# Mutating an antibody against a Campylobacter DUF302 protein

The target was a DUF302 domain-containing protein from Campylobacter, possibly one domain of the full protein. Its binding site combined strand residues, helical surfaces and adjoining loops.

Target sequence: MFEHSKLAKEVNLEMRDTVVVAFGAPKAGTPLMQCEPSIALELPLKMVIYKDNDSKTVVAYRDIKDIAKSYGANCDEVVNKLSAAQSNFFKAITK

The binder was an antibody Fv with a heavy chain (HC) and a light chain (LC).

Starting design: VH: QVQLVQSGAEVKKPGASVKLSCKASGFTFTNYSISWVRQAPGQGLEWMGEINVKSGTTNYAQKFQGRVTITADTSTSTAYMELSSLRSEDTAVYYCARTHPTYPGIRYLASDGGGDSWGQGTLVTVSS VL: DIQMTQSPSSLSASVGDKVTITCHASQGINFFLAWYQQKPGKAPKPLIYAADNLHSGVPSRFSGGGSGADYTLTISSLQPEDFATYYCQQYYTLPWTFGQGTKVEIK

Numbering runs sequentially along each chain, and residues without an HC or LC label belong to the target. All structures and binding outcomes were computed, not measured. Each trial mutated the running best, initially the starting design.

## Trial 1: HC F27S + S111Y

One would expect HC F27S + S111Y to bind about as tightly as the starting design, which was retained. In CDR-H1, HC Ser27 gave up a faint contact with Asp54. In CDR-H3, HC Ser111 had rested against Phe90, whereas the larger tyrosine only grazed Thr57. HC Leu109 gained a backbone hydrogen bond to Val59, perhaps offsetting the losses.

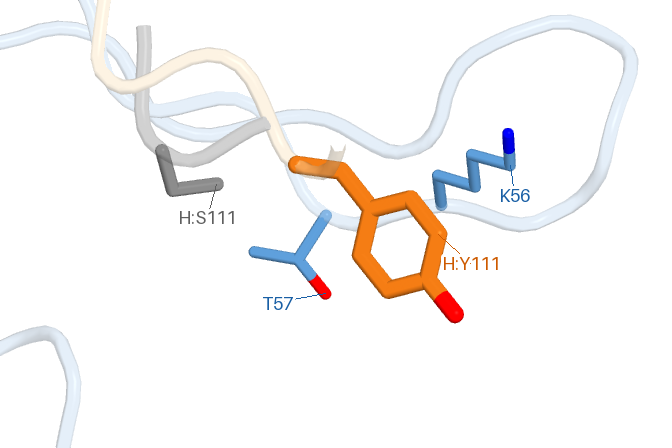
HC S111Y near Lys56 and Thr57, with the old binder overlaid on the new pose, the old side chain gray, the new orange and target residues blue. Each close-up shows one of several predicted models, with close polar atoms joined by dashes; only those that persist from model to model count as bonds in the text.

## Trial 2: HC Y108I + A110L

Relative to the running best, HC Y108I + A110L was predicted to bind better, and it was carried forward. HC Ile108 kept the tyrosine's contact with Ala60. HC Leu110 settled against Val58, which alanine had only brushed, while HC Leu109 gained a backbone hydrogen bond to Val59 and contact with Thr94. Aliphatic side chains plausibly suited this nonpolar stretch of strand, though neither mutation was tested alone.

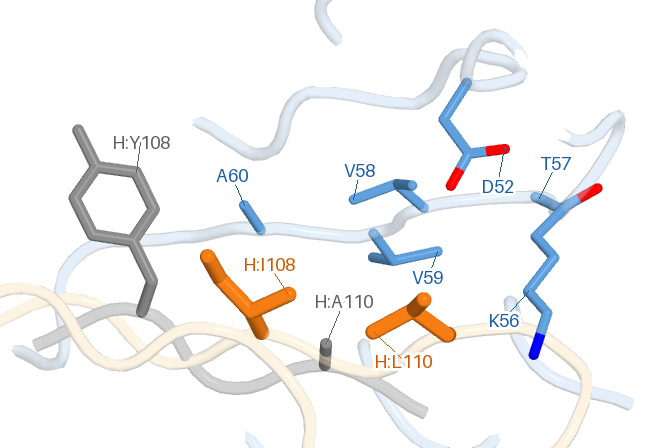
HC Y108I + A110L beside Val58, Val59 and Ala60, with the old binder overlaid on the new pose.

## Trial 3: LC G28P + F32Y

Predicted binding after LC G28P + F32Y was weaker, so both were dropped. In CDR-L1, LC Pro28 lost glycine's marginal contact with Lys65. LC Tyr32 hydrogen-bonded to Tyr61 but no longer lay against Phe90, and HC Ser111 lost its hold on Thr57. The new hydrogen bond apparently could not repay those losses.

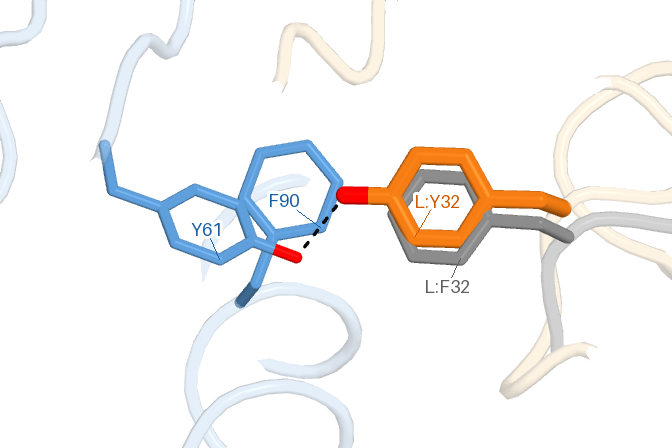
LC F32Y with Tyr61 and Phe90.

## Trial 4: HC I106L + R107W

After HC I106L + R107W, the model showed a loss in affinity, and the pair was discarded. HC Leu106 met Ala60 and Tyr61 more closely than isoleucine had, though HC Ile108 lost Ala60. HC Trp107 kept the backbone bond to Tyr61 and hydrogen-bonded to Asp63, but could not reproduce arginine's salt bridges to Asp63 and Asp66. Removing positive charge from this acidic patch was the likely cost.

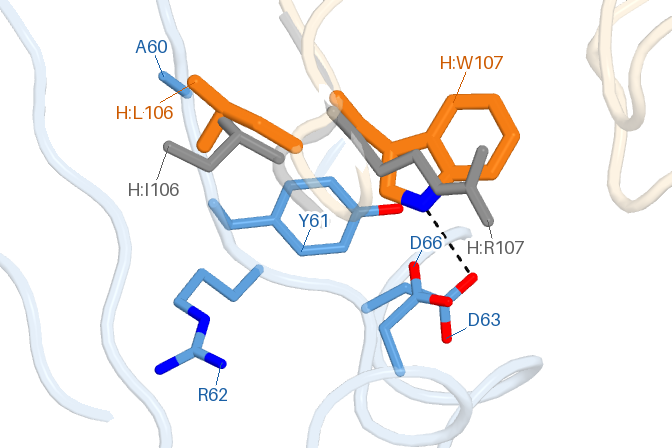
HC I106L + R107W near Ala60, Tyr61, Asp63 and Asp66.

## Trial 5: HC G113D + LC N53Y

One would expect HC G113D + LC N53Y to bind more tightly, and it became the running best. HC Asp113 formed a salt bridge with Lys56 where glycine had made no lasting contact. In CDR-L2, LC Asn53 had only skimmed Lys91 and Thr94. Tyrosine lay against both, hydrogen-bonding to Thr94 and the Lys91 backbone. Either the charge pairing or the ring's greater reach could have contributed.

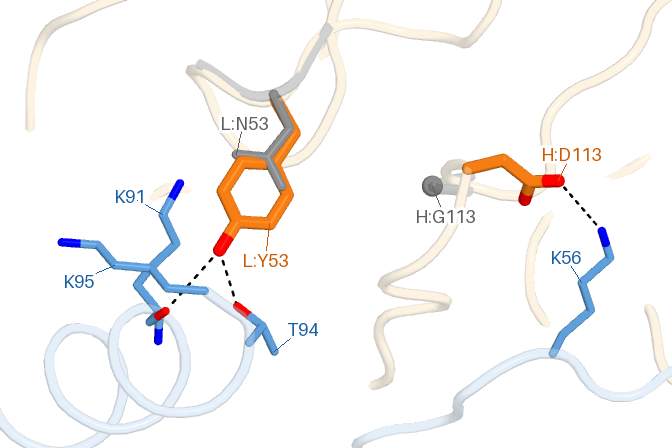
HC G113D + LC N53Y with Lys56, Lys91, Thr94 and Lys95.

## Trial 6: HC I106V + S111V + LC F31G

Relative to the running best, HC I106V + S111V + LC F31G was computed to bind better, and all three were kept. HC Val111 preserved serine's backbone bond to Thr57 and contact with Thr94, and also nestled against Thr57. Valine's strand-favoring shape may have helped. HC Val106 remained peripheral, while HC Gly105 gained a backbone bond to Asp63. LC Gly31 surrendered phenylalanine's contacts with Ser87 and Lys91, which were apparently dispensable here.

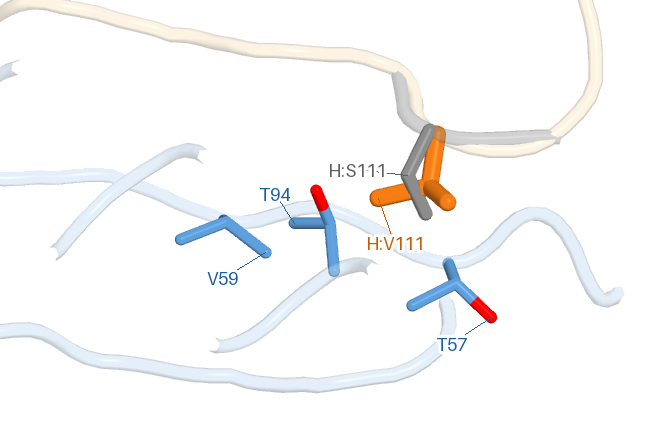
HC S111V with Thr57, Val59 and Thr94.

## Trial 7: HC T28I + L110K

Modelled binding after HC T28I + L110K was weaker, leaving the running best unchanged. HC Ile28 touched Asn53 and Asp54 but lacked threonine's hydrogen bonds to Asp54. HC Lys110 exchanged leucine's contact with Val58 for salt bridges to Asp52 and Asp54, and the HC Gly105 backbone bond disappeared. Salt bridges must repay the cost of desolvating their charges, and these may have returned too little.

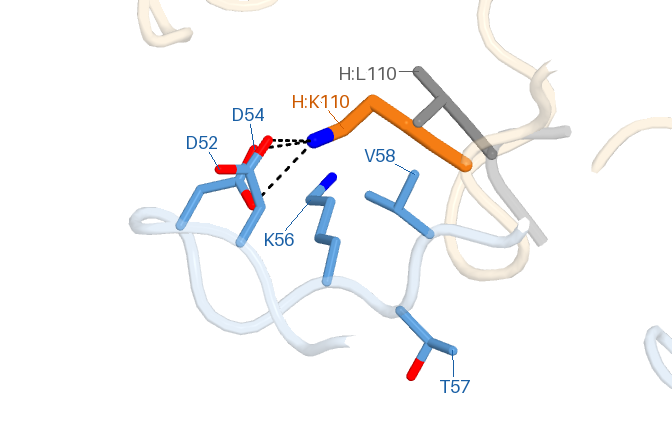
HC L110K among Asp52, Asp54, Lys56 and Val58.

## Trial 8: HC Y32R + R107Y + L110A

After HC Y32R + R107Y + L110A, the binder showed a large predicted loss in affinity and was set aside. HC Tyr107 retained contact with Tyr61 and Asp63 but lost arginine's salt bridges, and HC Ala110 no longer reached Val58. HC Arg32, like the tyrosine before it, only skirted the target. Losing charge pairing and nonpolar contact together probably contributed.

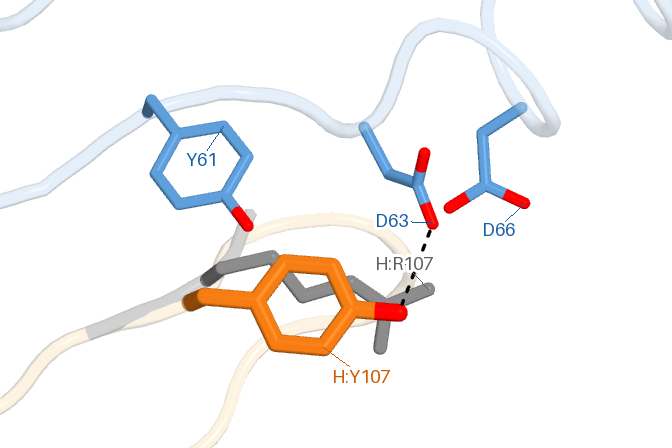
HC R107Y with Tyr61, Asp63 and Asp66.

## Trial 9: HC F27I + Y32L + LC F32Y

One would expect HC F27I + Y32L + LC F32Y to bind far more weakly, and it was not kept. HC Ile27 made firmer contact with Asp54, but HC Leu32 lost tyrosine's light contacts with Asp54 and Lys56. LC Tyr32 gave up phenylalanine's contacts with Tyr61 and Phe90. HC Arg107 also lost its Asp66 salt bridge and LC Asn30 its Ser83 hydrogen bond, suggesting a wider disturbance.

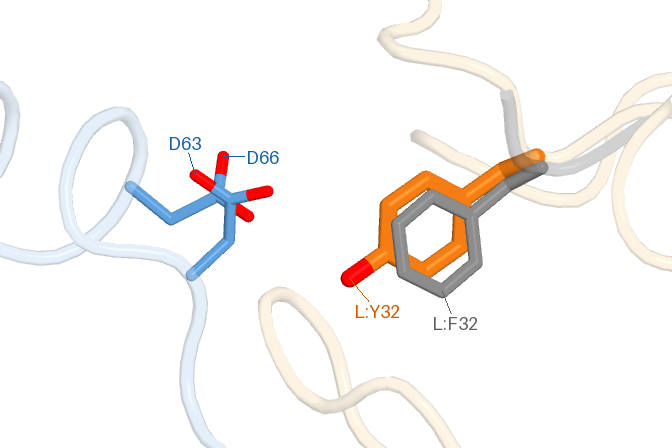
LC F32Y with Asp63 and Asp66, the old binder overlaid on the new pose.

## Trial 10: HC Y32A + D112N + LC Y92F

Relative to the running best, HC Y32A + D112N + LC Y92F was predicted to bind much worse and was dropped. In CDR-L3, LC Phe92 still touched Lys65 but lacked the hydroxyl for hydrogen bonds to Asp63 and Ser83. HC Asn112 stayed against Lys56 but lost aspartate's bond to the Thr57 backbone. HC Ala32 fell out of contact. The missing hydrogen bonds offered a plausible partial explanation.

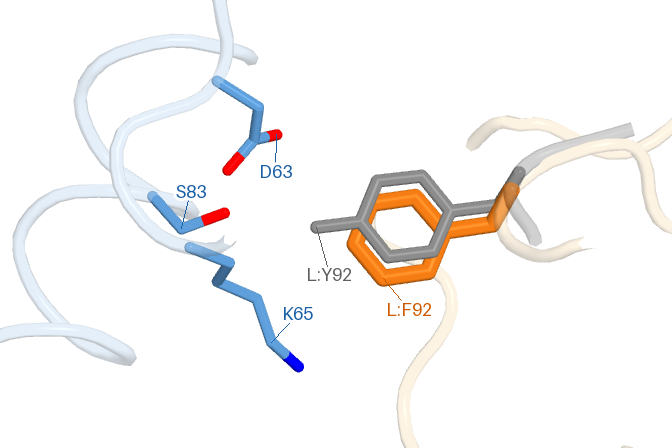
LC Y92F with Asp63, Lys65 and Ser83.

## Trial 11: HC I108L + L110I

Computed binding after HC I108L + L110I was about the same, so the running best stood. HC Leu108 pressed against Val58 and Ala60, which isoleucine only brushed in the running best, while HC Ile110 shifted from Val58 to Lys56. One position may have compensated for the other by covering Val58.

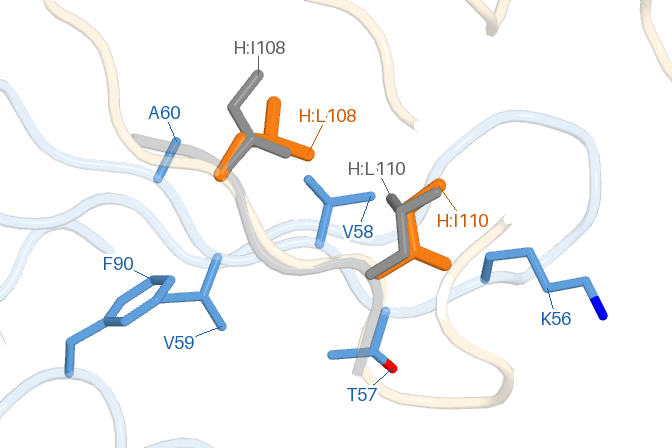
HC I108L + L110I near Lys56, Val58 and Ala60.

## Trial 12: HC Y32P + L109W + LC N30R

After HC Y32P + L109W + LC N30R, predicted affinity fell sharply, and the variant was discarded. HC Trp109 preserved leucine's contacts with Val59, Phe90 and Thr94. LC Arg30 kept the Ser83 hydrogen bond but brought positive charge near Lys65, a possible repulsion. HC Pro32 made no lasting contact, and the salt bridges from HC Arg107 to Asp66 and HC Asp113 to Lys56 disappeared.

Every variant replacing HC Tyr32 had fared far worse despite that residue's light contacts. It may have supported the loops, although other mutations always accompanied its replacement.

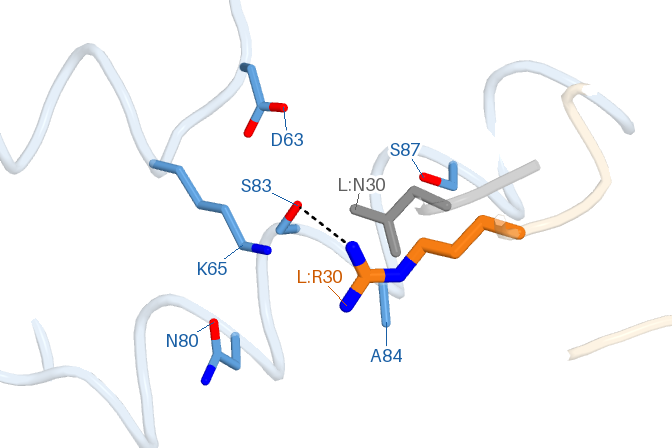
LC N30R near Lys65, Ser83, Ala84 and Ser87.

## Trial 13: HC T102N + V106I

One would expect HC T102N + V106I to bind about as tightly as the running best, which stayed in place. Neither threonine nor asparagine at HC position 102 engaged the target. HC Ile106, like valine, only grazed Ala60, Tyr61 and Arg62. Both positions seemed tolerant of these conservative changes.

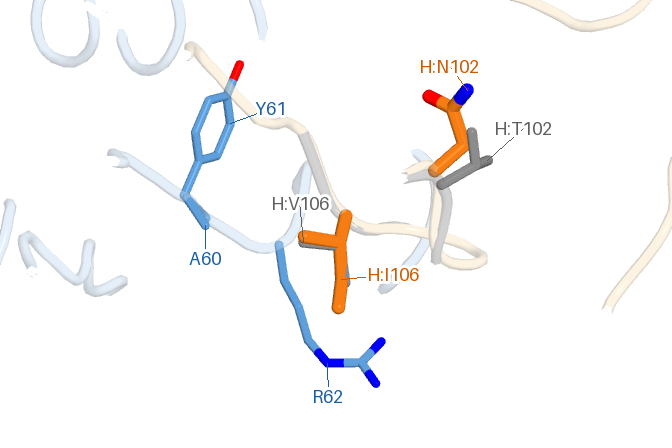
HC T102N + V106I, with Ala60, Tyr61 and Arg62 drawn.

## Trial 14: HC G105L + V111T + LC G28L

Relative to the running best, HC G105L + V111T + LC G28L was modelled as binding worse and was not adopted. HC Leu105 touched Asp66 but lost glycine's backbone bond to Asp63, perhaps because that bond needed glycine's flexibility. HC Thr111 reproduced valine's contacts, though HC Leu109 lost Thr94. LC position 28 remained out of contact.

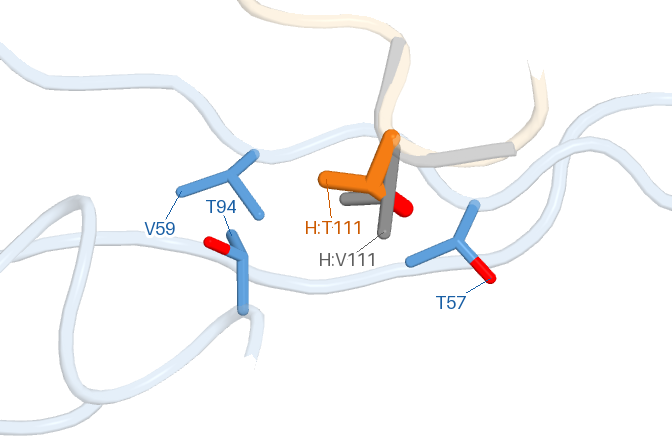
HC V111T with Thr57, Val59 and Thr94.

## Trial 15: HC L110M + V111I + D112S

Predicted binding after HC L110M + V111I + D112S was weaker, so these were dropped. HC Met110 still met Val58, and HC Ile111 kept valine's contacts with Thr57 and Thr94. HC Ser112, however, lost the bond to the Thr57 backbone and most contact with Lys56. As with asparagine earlier, removing the carboxylate was a plausible cost.

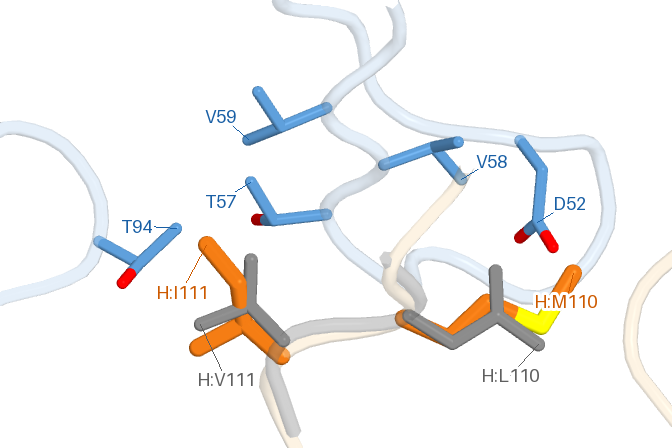
HC L110M + V111I near Thr57, Val58 and Thr94.

## Trial 16: HC G105R + LC Y92T

After HC G105R + LC Y92T, the computed affinity was lower, and the running best remained. HC Arg105 reached Asp66 but lost the Asp63 backbone bond and placed positive charge near Arg62. The short LC Thr92 lost tyrosine's contacts with Asp63, Lys65 and Ser83. Both mutations thus loosened the hold around Asp63, which probably mattered.

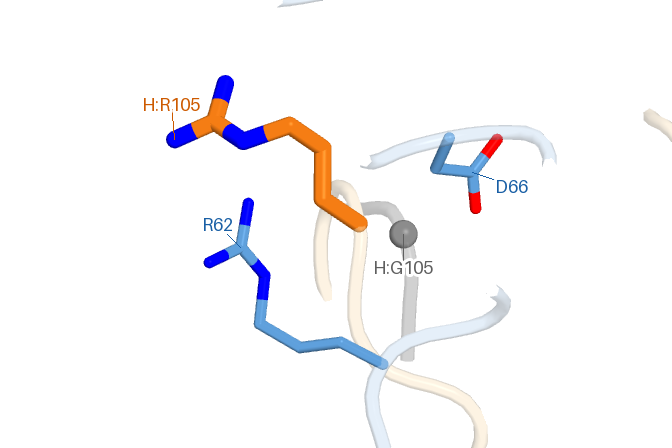
HC G105R with Arg62 and Asp66.

## Trial 17: HC V106I + R107P

One would expect HC V106I + R107P to bind more weakly, and it was not kept. HC Ile106 leaned more firmly on Arg62. HC Pro107 retained the backbone bond to Tyr61 but lost the salt bridges to Asp63 and Asp66. Since HC V106I had been tolerated in trial 13, losing arginine was the likelier cause.

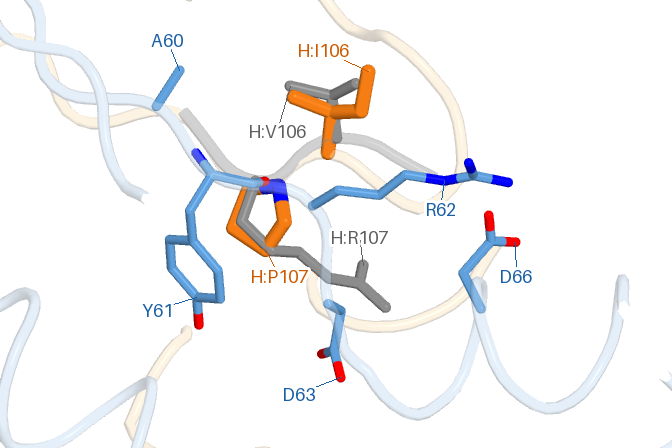
HC V106I + R107P near Tyr61, Arg62, Asp63 and Asp66.

## The overall best design

The best design came from trial 6 and carried HC I106V + Y108I + A110L + S111V + G113D and LC F31G + N53Y. It was predicted to bind far better than the starting design, with a confidently modelled interface.

Final design: VH: QVQLVQSGAEVKKPGASVKLSCKASGFTFTNYSISWVRQAPGQGLEWMGEINVKSGTTNYAQKFQGRVTITADTSTSTAYMELSSLRSEDTAVYYCARTHPTYPGVRILLVDDGGDSWGQGTLVTVSS VL: DIQMTQSPSSLSASVGDKVTITCHASQGINGFLAWYQQKPGKAPKPLIYAADYLHSGVPSRFSGGGSGADYTLTISSLQPEDFATYYCQQYYTLPWTFGQGTKVEIK

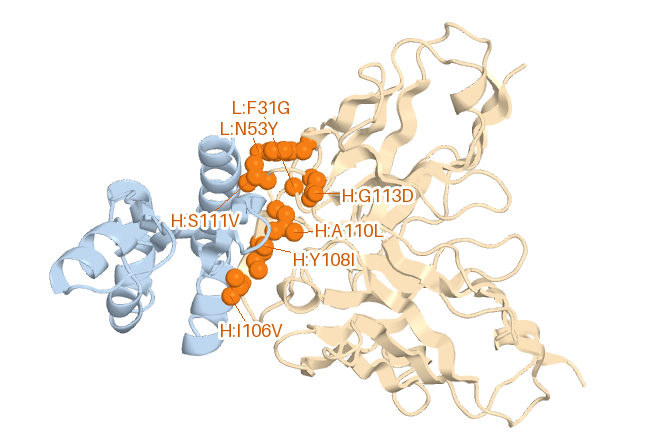
The final complex, with the target pale blue, the binder pale orange and side chains differing from the start as orange spheres.

## What this target wants from a binder

The predictions favored a CDR-H3 running along the target's strand, with backbone hydrogen bonds from HC Gly105, Arg107, Leu109 and Val111 to Asp63, Tyr61, Val59 and Thr57, respectively. They favored aliphatic side chains at HC positions 108 to 111, covering Val58, Phe90 and Thr94. Complementary charges flanked this stretch: HC Arg107 faced Asp63 and Asp66, while HC Asp112 and Asp113 lay by Lys56. Nearby, HC Thr28 hydrogen-bonded to Asp54.

On the light chain, the predictions favored LC Phe32 against Tyr61 and Phe90, and tyrosines where a ring and hydroxyl could both work: LC Tyr53 at Lys91 and Thr94, and LC Tyr92 at Asp63, Lys65 and Ser83. LC Asn30 bonded to Ser83, and LC Asp52 paired with Lys91.

The predictions disfavored variants that removed HC Tyr32, Gly105, Arg107 or Asp112, added a hydroxyl to LC Phe32, or placed positive charge beside Arg62 or Lys65. Because mutations always came in groups, these preferences remained inferences about individual positions.